Nanobody design against a lipid transfer protein-like helical domain

This site poses the problem of gripping a largely nonpolar surface, spread over loops, helices and a strand, with few polar groups to fix a partner's orientation. The target is a bifunctional inhibitor/plant lipid transfer protein/seed storage helical domain-containing protein from Andropogoneae, and the binder is a nanobody. All structures and binding outcomes here are computed rather than measured.

Target sequence: MMYTKVILRLMAFSLVFSMLVTHQACGEEDCYEDKEAVKSRCKKSINIVGNFVEPTAKCCEKVRASNMACICRKITAKEQLLVLSVVKLVQVARKCGNPVAAGSKCGIWTIPPAVGAQA

Starting nanobody: EVQLVESGGGVVQPGGSLRLSCVASRIDLSLRIMAWYRQTPGNQRDWLATILPDGKTYYADSVKGRFTVSRDNAKNTVYLQMNSLRPEDTALYYCRDVVFNYWGQGTLVTVSS

Computed backbone of the complex, before any changes:
Amino acid sequence: MMYTKVILRLMAFSLVFSMLVTHQACGEEDCYEDKEAVKSRCKKSINIVGNFVEPTAKCCEKVRASNMACICRKITAKEQLLVLSVVKLVQVARKCGNPVAAGSKCGIWTIPPAVGAQA
Amino acid sequence: EVQLVESGGGVVQPGGSLRLSCVASRIDLSLRIMAWYRQTPGNQRDWLATILPDGKTYYADSVKGRFTVSRDNAKNTVYLQMNSLRPEDTALYYCRDVVFNYWGQGTLVTVSS
């Protein structure tokens, strides 16, 4: 009687824990190679210094083939401070025809309605 | 709310000098990438100068040798020293927090005889 209640509690806890672990692991997408390729091919258009430079065809080809929302999630604080402008990256995505949704984050920056994709 | 406020604009003769100031509230400029831009009517904002947290500076070719960007962390202020001003330097001048994309309201510089 008491043994049965303990087993039911352990099974329920195990199921809840498994769902939480699966949920947290679910949706993790590996876009590391695409992020590094976009950083390389779009370097002049996403640098932290100077005017915006229109993306090249080679840059846009990779951007169109990439999950830009995933790339935005994978940008580190160090990259955003030292390597690339997320403002320019979002602008590149828009100009290449693969915009990131307004209201989502790119790195630590929240995309305003005037810059991001339509809902 | 972050605010950047430019000041120091005005009317100056060709060959003259002006010093622009950009004062920030609610952010610590010592850790920020800060830049100056200018804009003439009908044109996009044009980059002039950038200062990094470590003090490195970068300049557009059109202003190199005439303009100097600097920072005073104690006053939470970024400056643009503009020397040897020309009529084509007439514009609305903005400061910007590059990473977070905050802009000031601008300060007008007019270079006219």

Numbering is sequential along each chain and follows no antibody scheme. At the start, the binder's framework Asp46 and Trp47 hydrogen bond to target Asn51, and Trp47 and CDR2's Tyr58 rest on target Val49. CDR1 meets target Leu81, while CDR3 reaches target Gln80, Val87 and Ile108. Each trial alters the current lead, initially this starting design.

Trial 1. A substitution is made in CDR2: leucine 52 to phenylalanine. The predicted outcome for binding is an improvement. Leucine only grazes target Ile48, whereas phenylalanine lies against both Ile48 and Val49. The broad ring probably covers more of this nonpolar loop. Phe52 is carried forward.

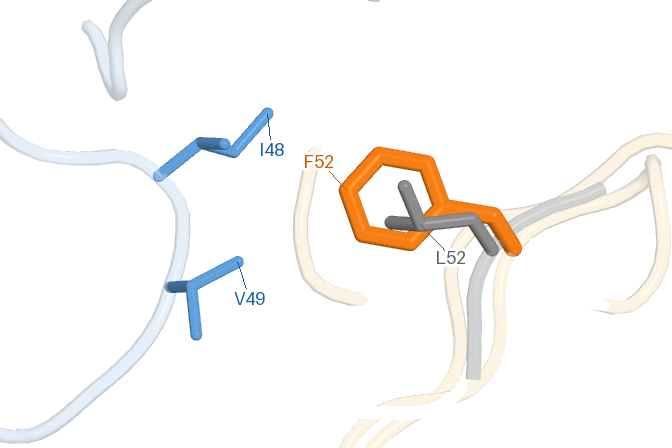
Leucine 52 to phenylalanine beside target Ile48 and Val49, with the old side chain gray, the new one orange and target residues blue. Each close-up shows one of several predicted models, with close polar atoms joined by dashes; the text follows the consensus of the predictions, so the two can differ.

Trial 2. The binder bearing phenylalanine 100 to leucine, in CDR3, is predicted to outperform the current lead. Both side chains contact target Ile108, so the contacts alone do not explain the gain. A branched aliphatic group may simply fit better there. Leu100 is kept.

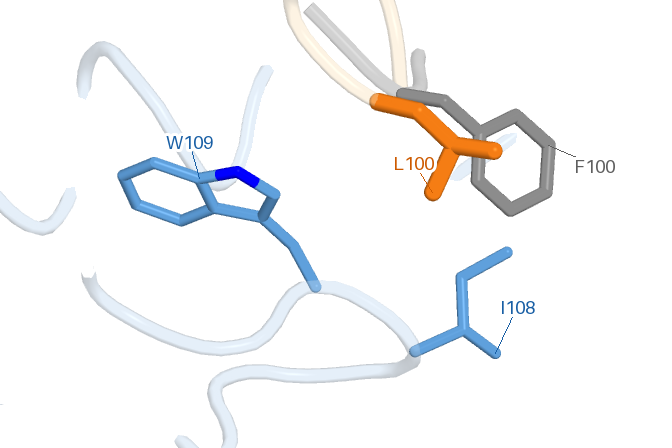
Phenylalanine 100 to leucine, near target Ile108 and Trp109.

Trial 3. Changing valine 98 to tryptophan in CDR3 seems, in the model, to diminish affinity sharply. Valine sits at the edge of contact with target Ile48 and Val87, and the tryptophan variant has no reliable bound arrangement. There may be too little room for an indole. Val98 stays.

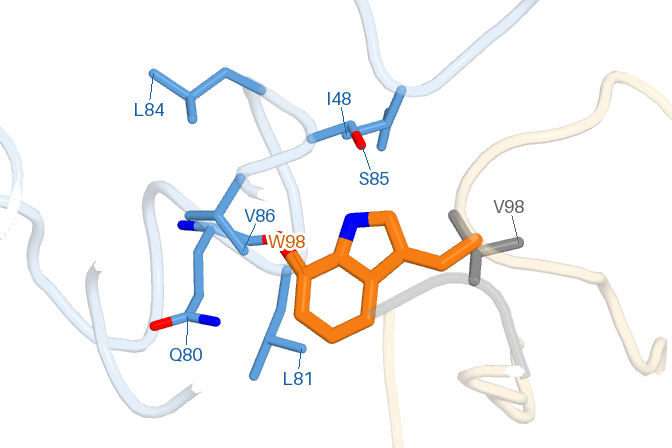
Valine 98 to tryptophan, with target Ile48, Gln80, Leu81 and Leu84 to Val86.

Trial 4. With leucine 100 to proline, predicted binding deteriorates greatly relative to the current lead. Leucine's contact with target Ile108 disappears, and proline finds no lasting partner. Its short ring probably lacks the reach and may also distort CDR3. Leu100 stays.

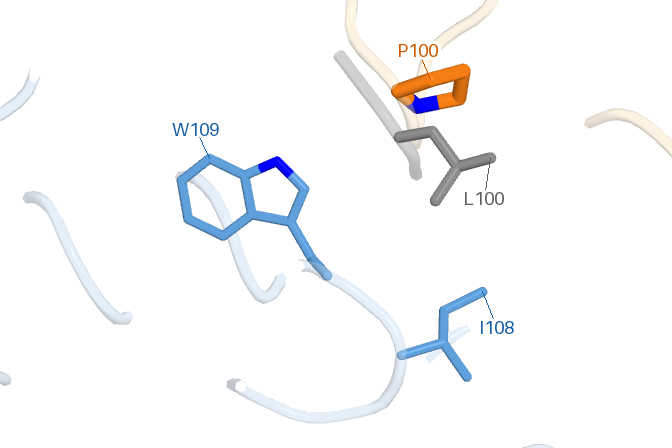
Leucine 100 to proline, near target Ile108 and Trp109.

Trial 5. The next substitution is asparagine 101 to methionine, in CDR3. The computed outcome is a large decline. Methionine still meets target Val87, but the binder's Val99 and Leu100 both lose target Ile108. Although nonpolar like its partner, the longer side chain appears to unsettle the neighbouring loop. Asn101 stays.

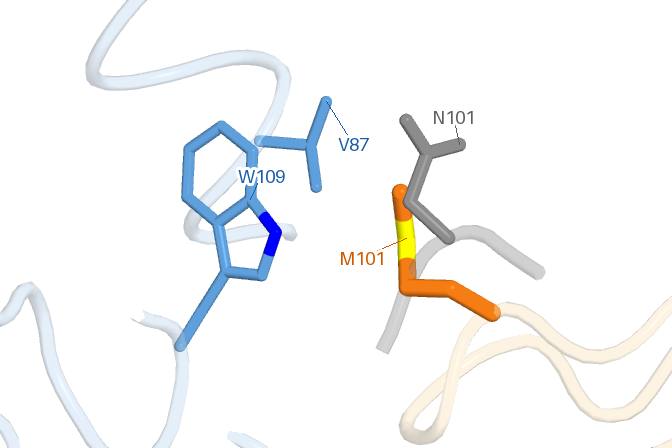
Asparagine 101 to methionine, near target Val87 and Trp109.

Trial 6. The binder bearing isoleucine 33 to valine in CDR1 and valine 99 to glutamine in CDR3 is expected to outperform the current lead. The shorter Val33 only brushes target Ile48 and Leu81, which isoleucine rested against. Position 99 trades packing on target Gln80 and Ile108 for a hydrogen bond from its own backbone to Gln80.

Elsewhere, binder Thr50 gains target Val49, binder Pro53 gains target Leu81, and binder Asn101 gains target Trp109. This suggests that the interface settles differently, though neither substitution can be credited alone. Both are carried forward.

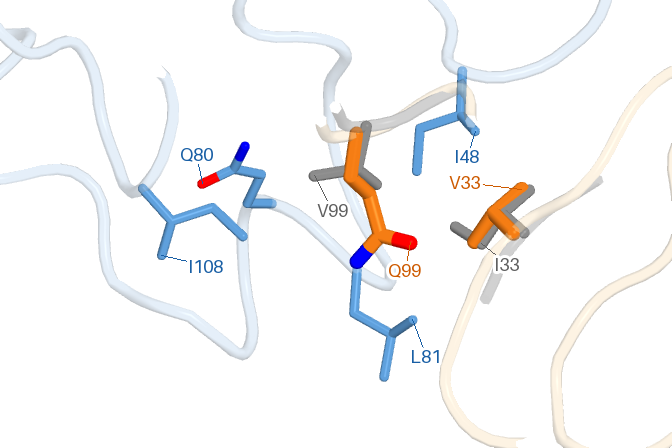
Isoleucine 33 to valine and valine 99 to glutamine, with target Ile48, Gln80, Leu81 and Ile108.

Trial 7. Pairing arginine 96 to lysine with valine 98 to asparagine, both in CDR3, seems to diminish modelled affinity. Lysine loses arginine's faint contact with target Val87, while asparagine, like valine, just skims target Ile48 and Val87. An amide may be poorly suited to these nonpolar neighbours, but either change could be responsible. Neither is kept.

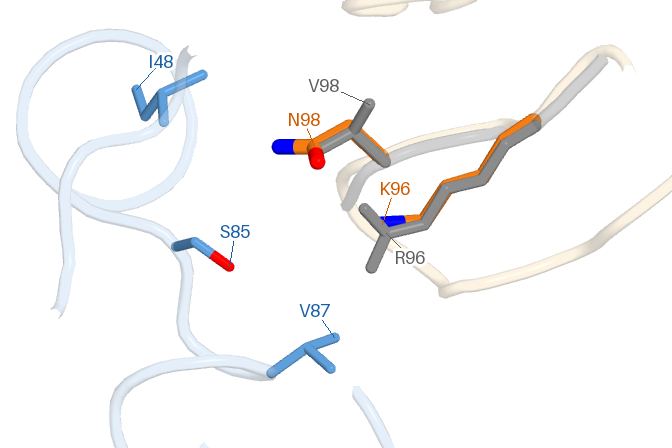
Arginine 96 to lysine and valine 98 to asparagine, with target Ile48, Ser85 and Val87.

Trial 8. With valine 33 to threonine and asparagine 101 to aspartate, predicted binding persists about unchanged. Threonine sits more firmly on target Ile48 and hydrogen bonds to the backbone of target Leu81. Aspartate keeps asparagine's contacts with target Val87 and Trp109. Binder Phe52, Val98 and Gln99 also gain packing, yet the added contacts bring no net benefit. The current lead stands.

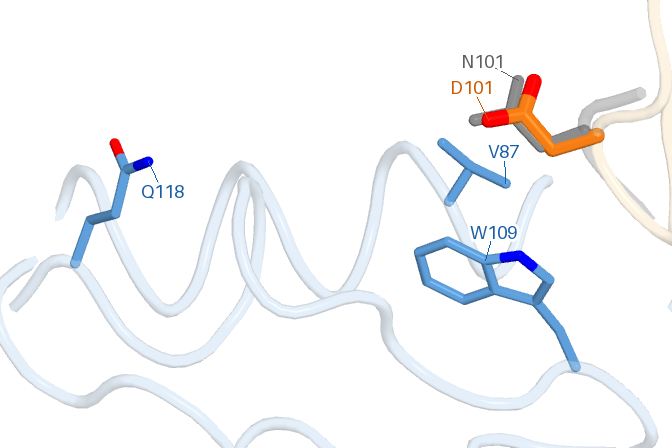
Asparagine 101 to aspartate, with target Val87, Trp109 and Gln118.

Trial 9. A substitution is made in CDR3: leucine 100 to asparagine. The predicted outcome is a decline. Firm contact with target Ile108 gives way to a glancing approach to Ile108 and Trp109. Binder Gln99 exchanges its backbone hydrogen bond for bonds to the backbones of target Gln80 and Leu84, apparently without making up for the lost nonpolar contact. Leu100 stays.

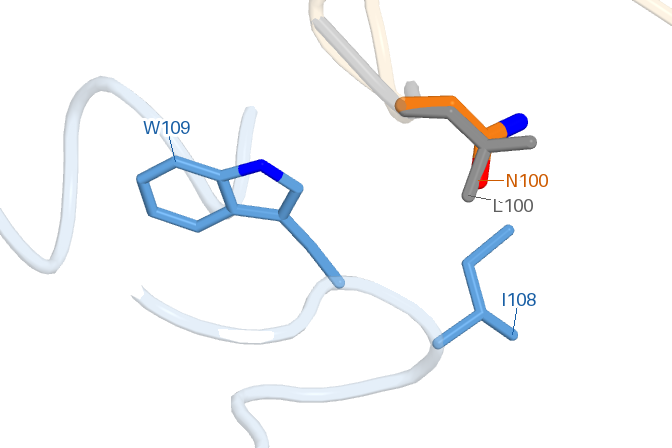
Leucine 100 to asparagine, near target Ile108 and Trp109.

Trial 10. The binder bearing glutamine 99 to valine and asparagine 101 to aspartate is predicted to underperform the current lead. Valine lies against target Gln80, Leu81 and Ile108 but lacks the backbone hydrogen bond, and aspartate retains target Val87 and Trp109. The contacts that binder Thr50 and Pro53 gained in trial 6 vanish. This hints that Gln99 supports them, although the accompanying aspartate prevents a clean attribution. Neither substitution is kept.

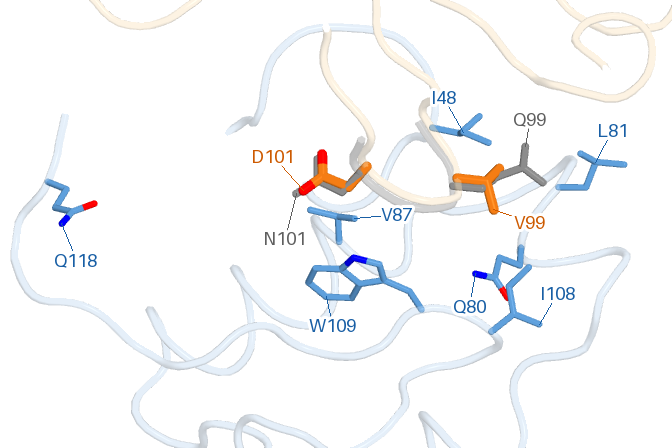
Glutamine 99 to valine and asparagine 101 to aspartate, with target residues including Gln80, Leu81, Val87, Ile108 and Trp109.

Trial 11. Combining phenylalanine 52 to leucine with leucine 100 to methionine seems to leave computed affinity about intact. Leu52 keeps target Ile48 but swaps target Val49 for Leu82, and methionine preserves the contact with target Ile108. Binder Trp47 loses target Val49, while binder Val33 closes in on target Ile48 and Leu81. Such shifts may offset the loss of the ring favored in trial 1. The current lead stands.

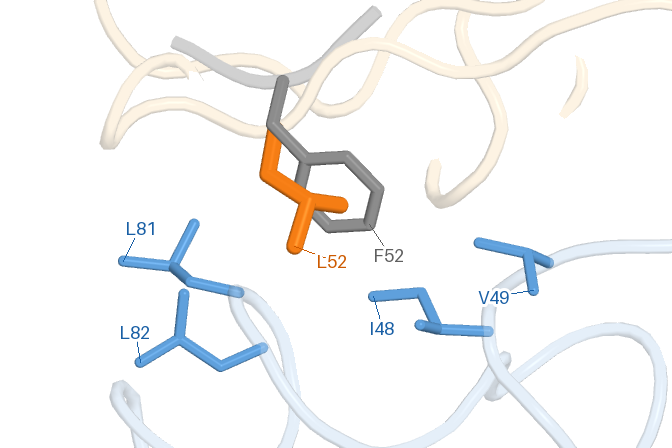
Phenylalanine 52 to leucine, with target Ile48, Val49, Leu81 and Leu82.

Trial 12. With asparagine 101 to alanine, predicted binding deteriorates greatly. Alanine still touches target Val87 and Trp109, but binder Leu100 loses target Ile108, binder Thr50 loses target Val49, and Gln99's backbone hydrogen bond breaks. New contacts from binder Val33 and Val98 do not compensate. Since methionine also costs the Ile108 contact, a short polar side chain here may help hold CDR3 in place. Asn101 stays.

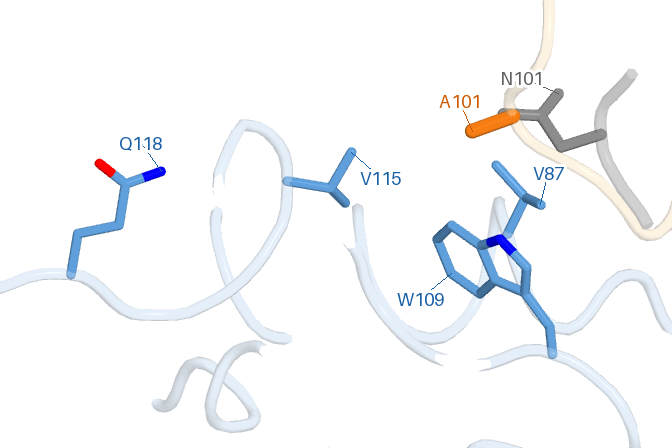
Asparagine 101 to alanine, with target Val87, Trp109, Val115 and Gln118.

Trial 13. A substitution is made in CDR1: valine 33 to lysine. The modelled outcome is a large decline. Valine lightly contacts target Ile48 and Leu81, whereas the lysine variant cannot be placed on the target with confidence. A long, charged side chain is probably hard to accommodate between these hydrocarbon groups. Val33 stays.

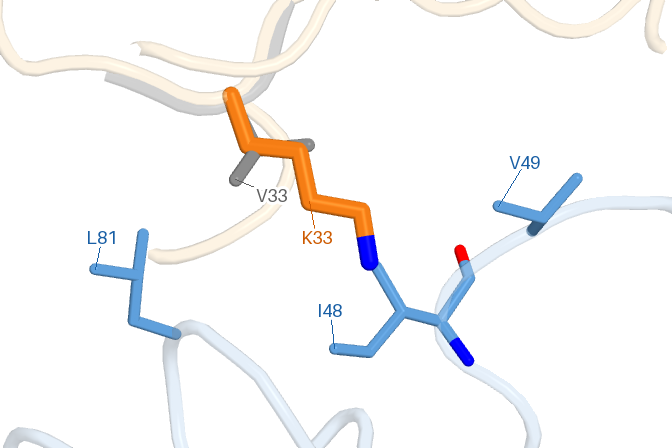
Valine 33 to lysine, laid onto the earlier design's pose, with target Ile48, Val49 and Leu81.

Trial 14. The binder bearing tyrosine 58 to valine, in CDR2, is predicted to perform much like the current lead. Both side chains rest on target Val49, suggesting that this contact needs neither the ring nor the hydroxyl. Tyr58 stays.

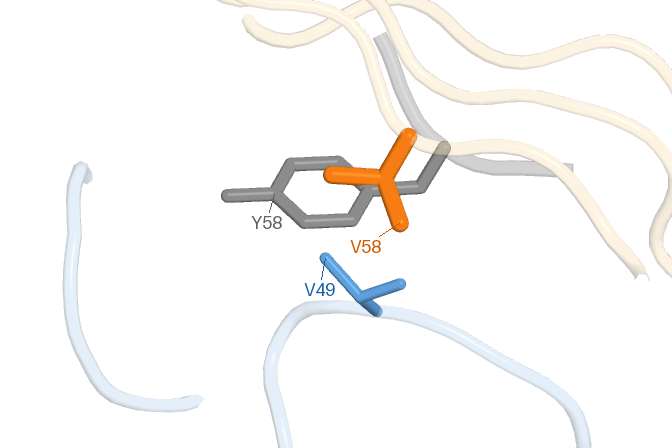
Tyrosine 58 to valine, beside target Val49.

Trial 15. Changing glutamine 99 to lysine seems to diminish predicted affinity sharply. Glutamine's backbone hydrogen bonds to target Gln80, but with lysine no dependable complex emerges. Lysine has the same backbone, so its charge or length is the likely difficulty. Gln99 stays.

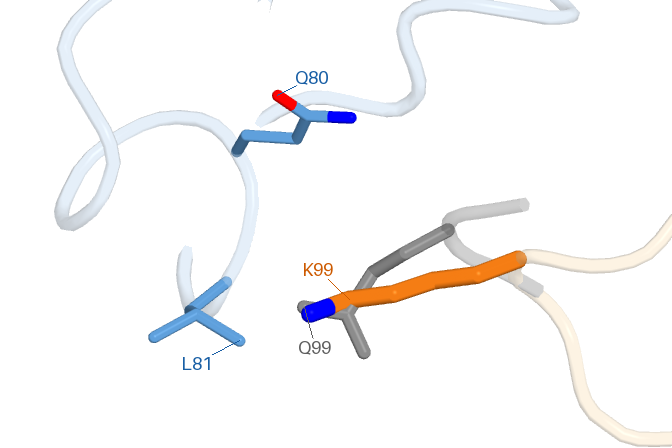
Glutamine 99 to lysine, near target Gln80 and Leu81.

Trial 16. With valine 98 to tyrosine, computed binding deteriorates greatly. Where valine only skims target Ile48 and Val87, tyrosine presses on Ile48 and hydrogen bonds to the backbone of target Gly50. These contacts do not explain the decline, but the similar result with tryptophan suggests that bulky rings fit poorly here. Val98 stays.

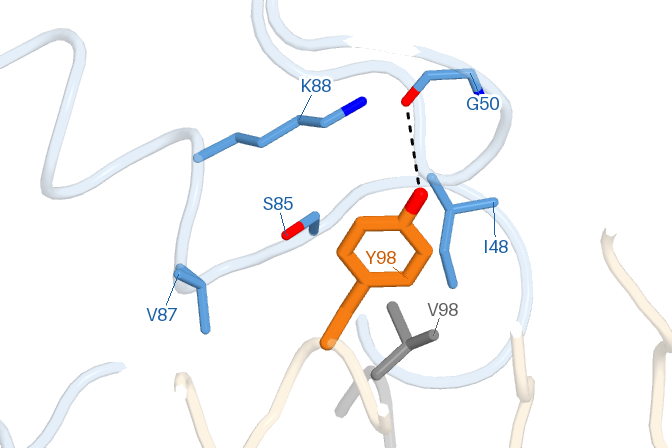
Valine 98 to tyrosine, with target Ile48, Gly50, Ser85, Val87 and Lys88.

The best design overall comes from trial 6 and differs from the start by carrying Val33, Phe52, Gln99 and Leu100. It is predicted to bind far better than the starting nanobody, and its interface is modelled with confidence.

Final nanobody: EVQLVESGGGVVQPGGSLRLSCVASRIDLSLRVMAWYRQTPGNQRDWLATIFPDGKTYYADSVKGRFTVSRDNAKNTVYLQMNSLRPEDTALYYCRDVQLNYWGQGTLVTVSS

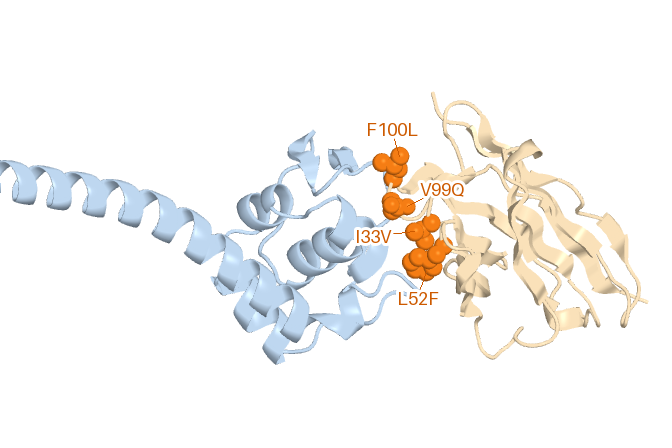
The whole final complex, with the target pale blue, the binder pale orange and side chains that differ from the start as orange spheres.

For this target, the predictions favor nonpolar coverage of its Ile48–Val49 loop and Leu81, provided by binder Trp47, Thr50, Phe52, Pro53 and Tyr58. Phenylalanine is preferred at binder position 52 when changed alone, while 58 also accepts valine. Binder Asp46 and Trp47, which were never varied, supply the hydrogen bonds to target Asn51.

In the binder's CDR3, the predictions favor leucine at 100 against target Ile108, with methionine a possible alternative, and asparagine at 101 beside target Val87 and Trp109. Glutamine at 99, by target Gln80, is favored in combination with a small, uncharged residue at 33. They disfavor lysine at binder positions 33 and 99, large aromatics at 98, proline or asparagine at 100, and alanine or methionine at 101. Keeping CDR3 seated on the target appears to matter more than adding contacts.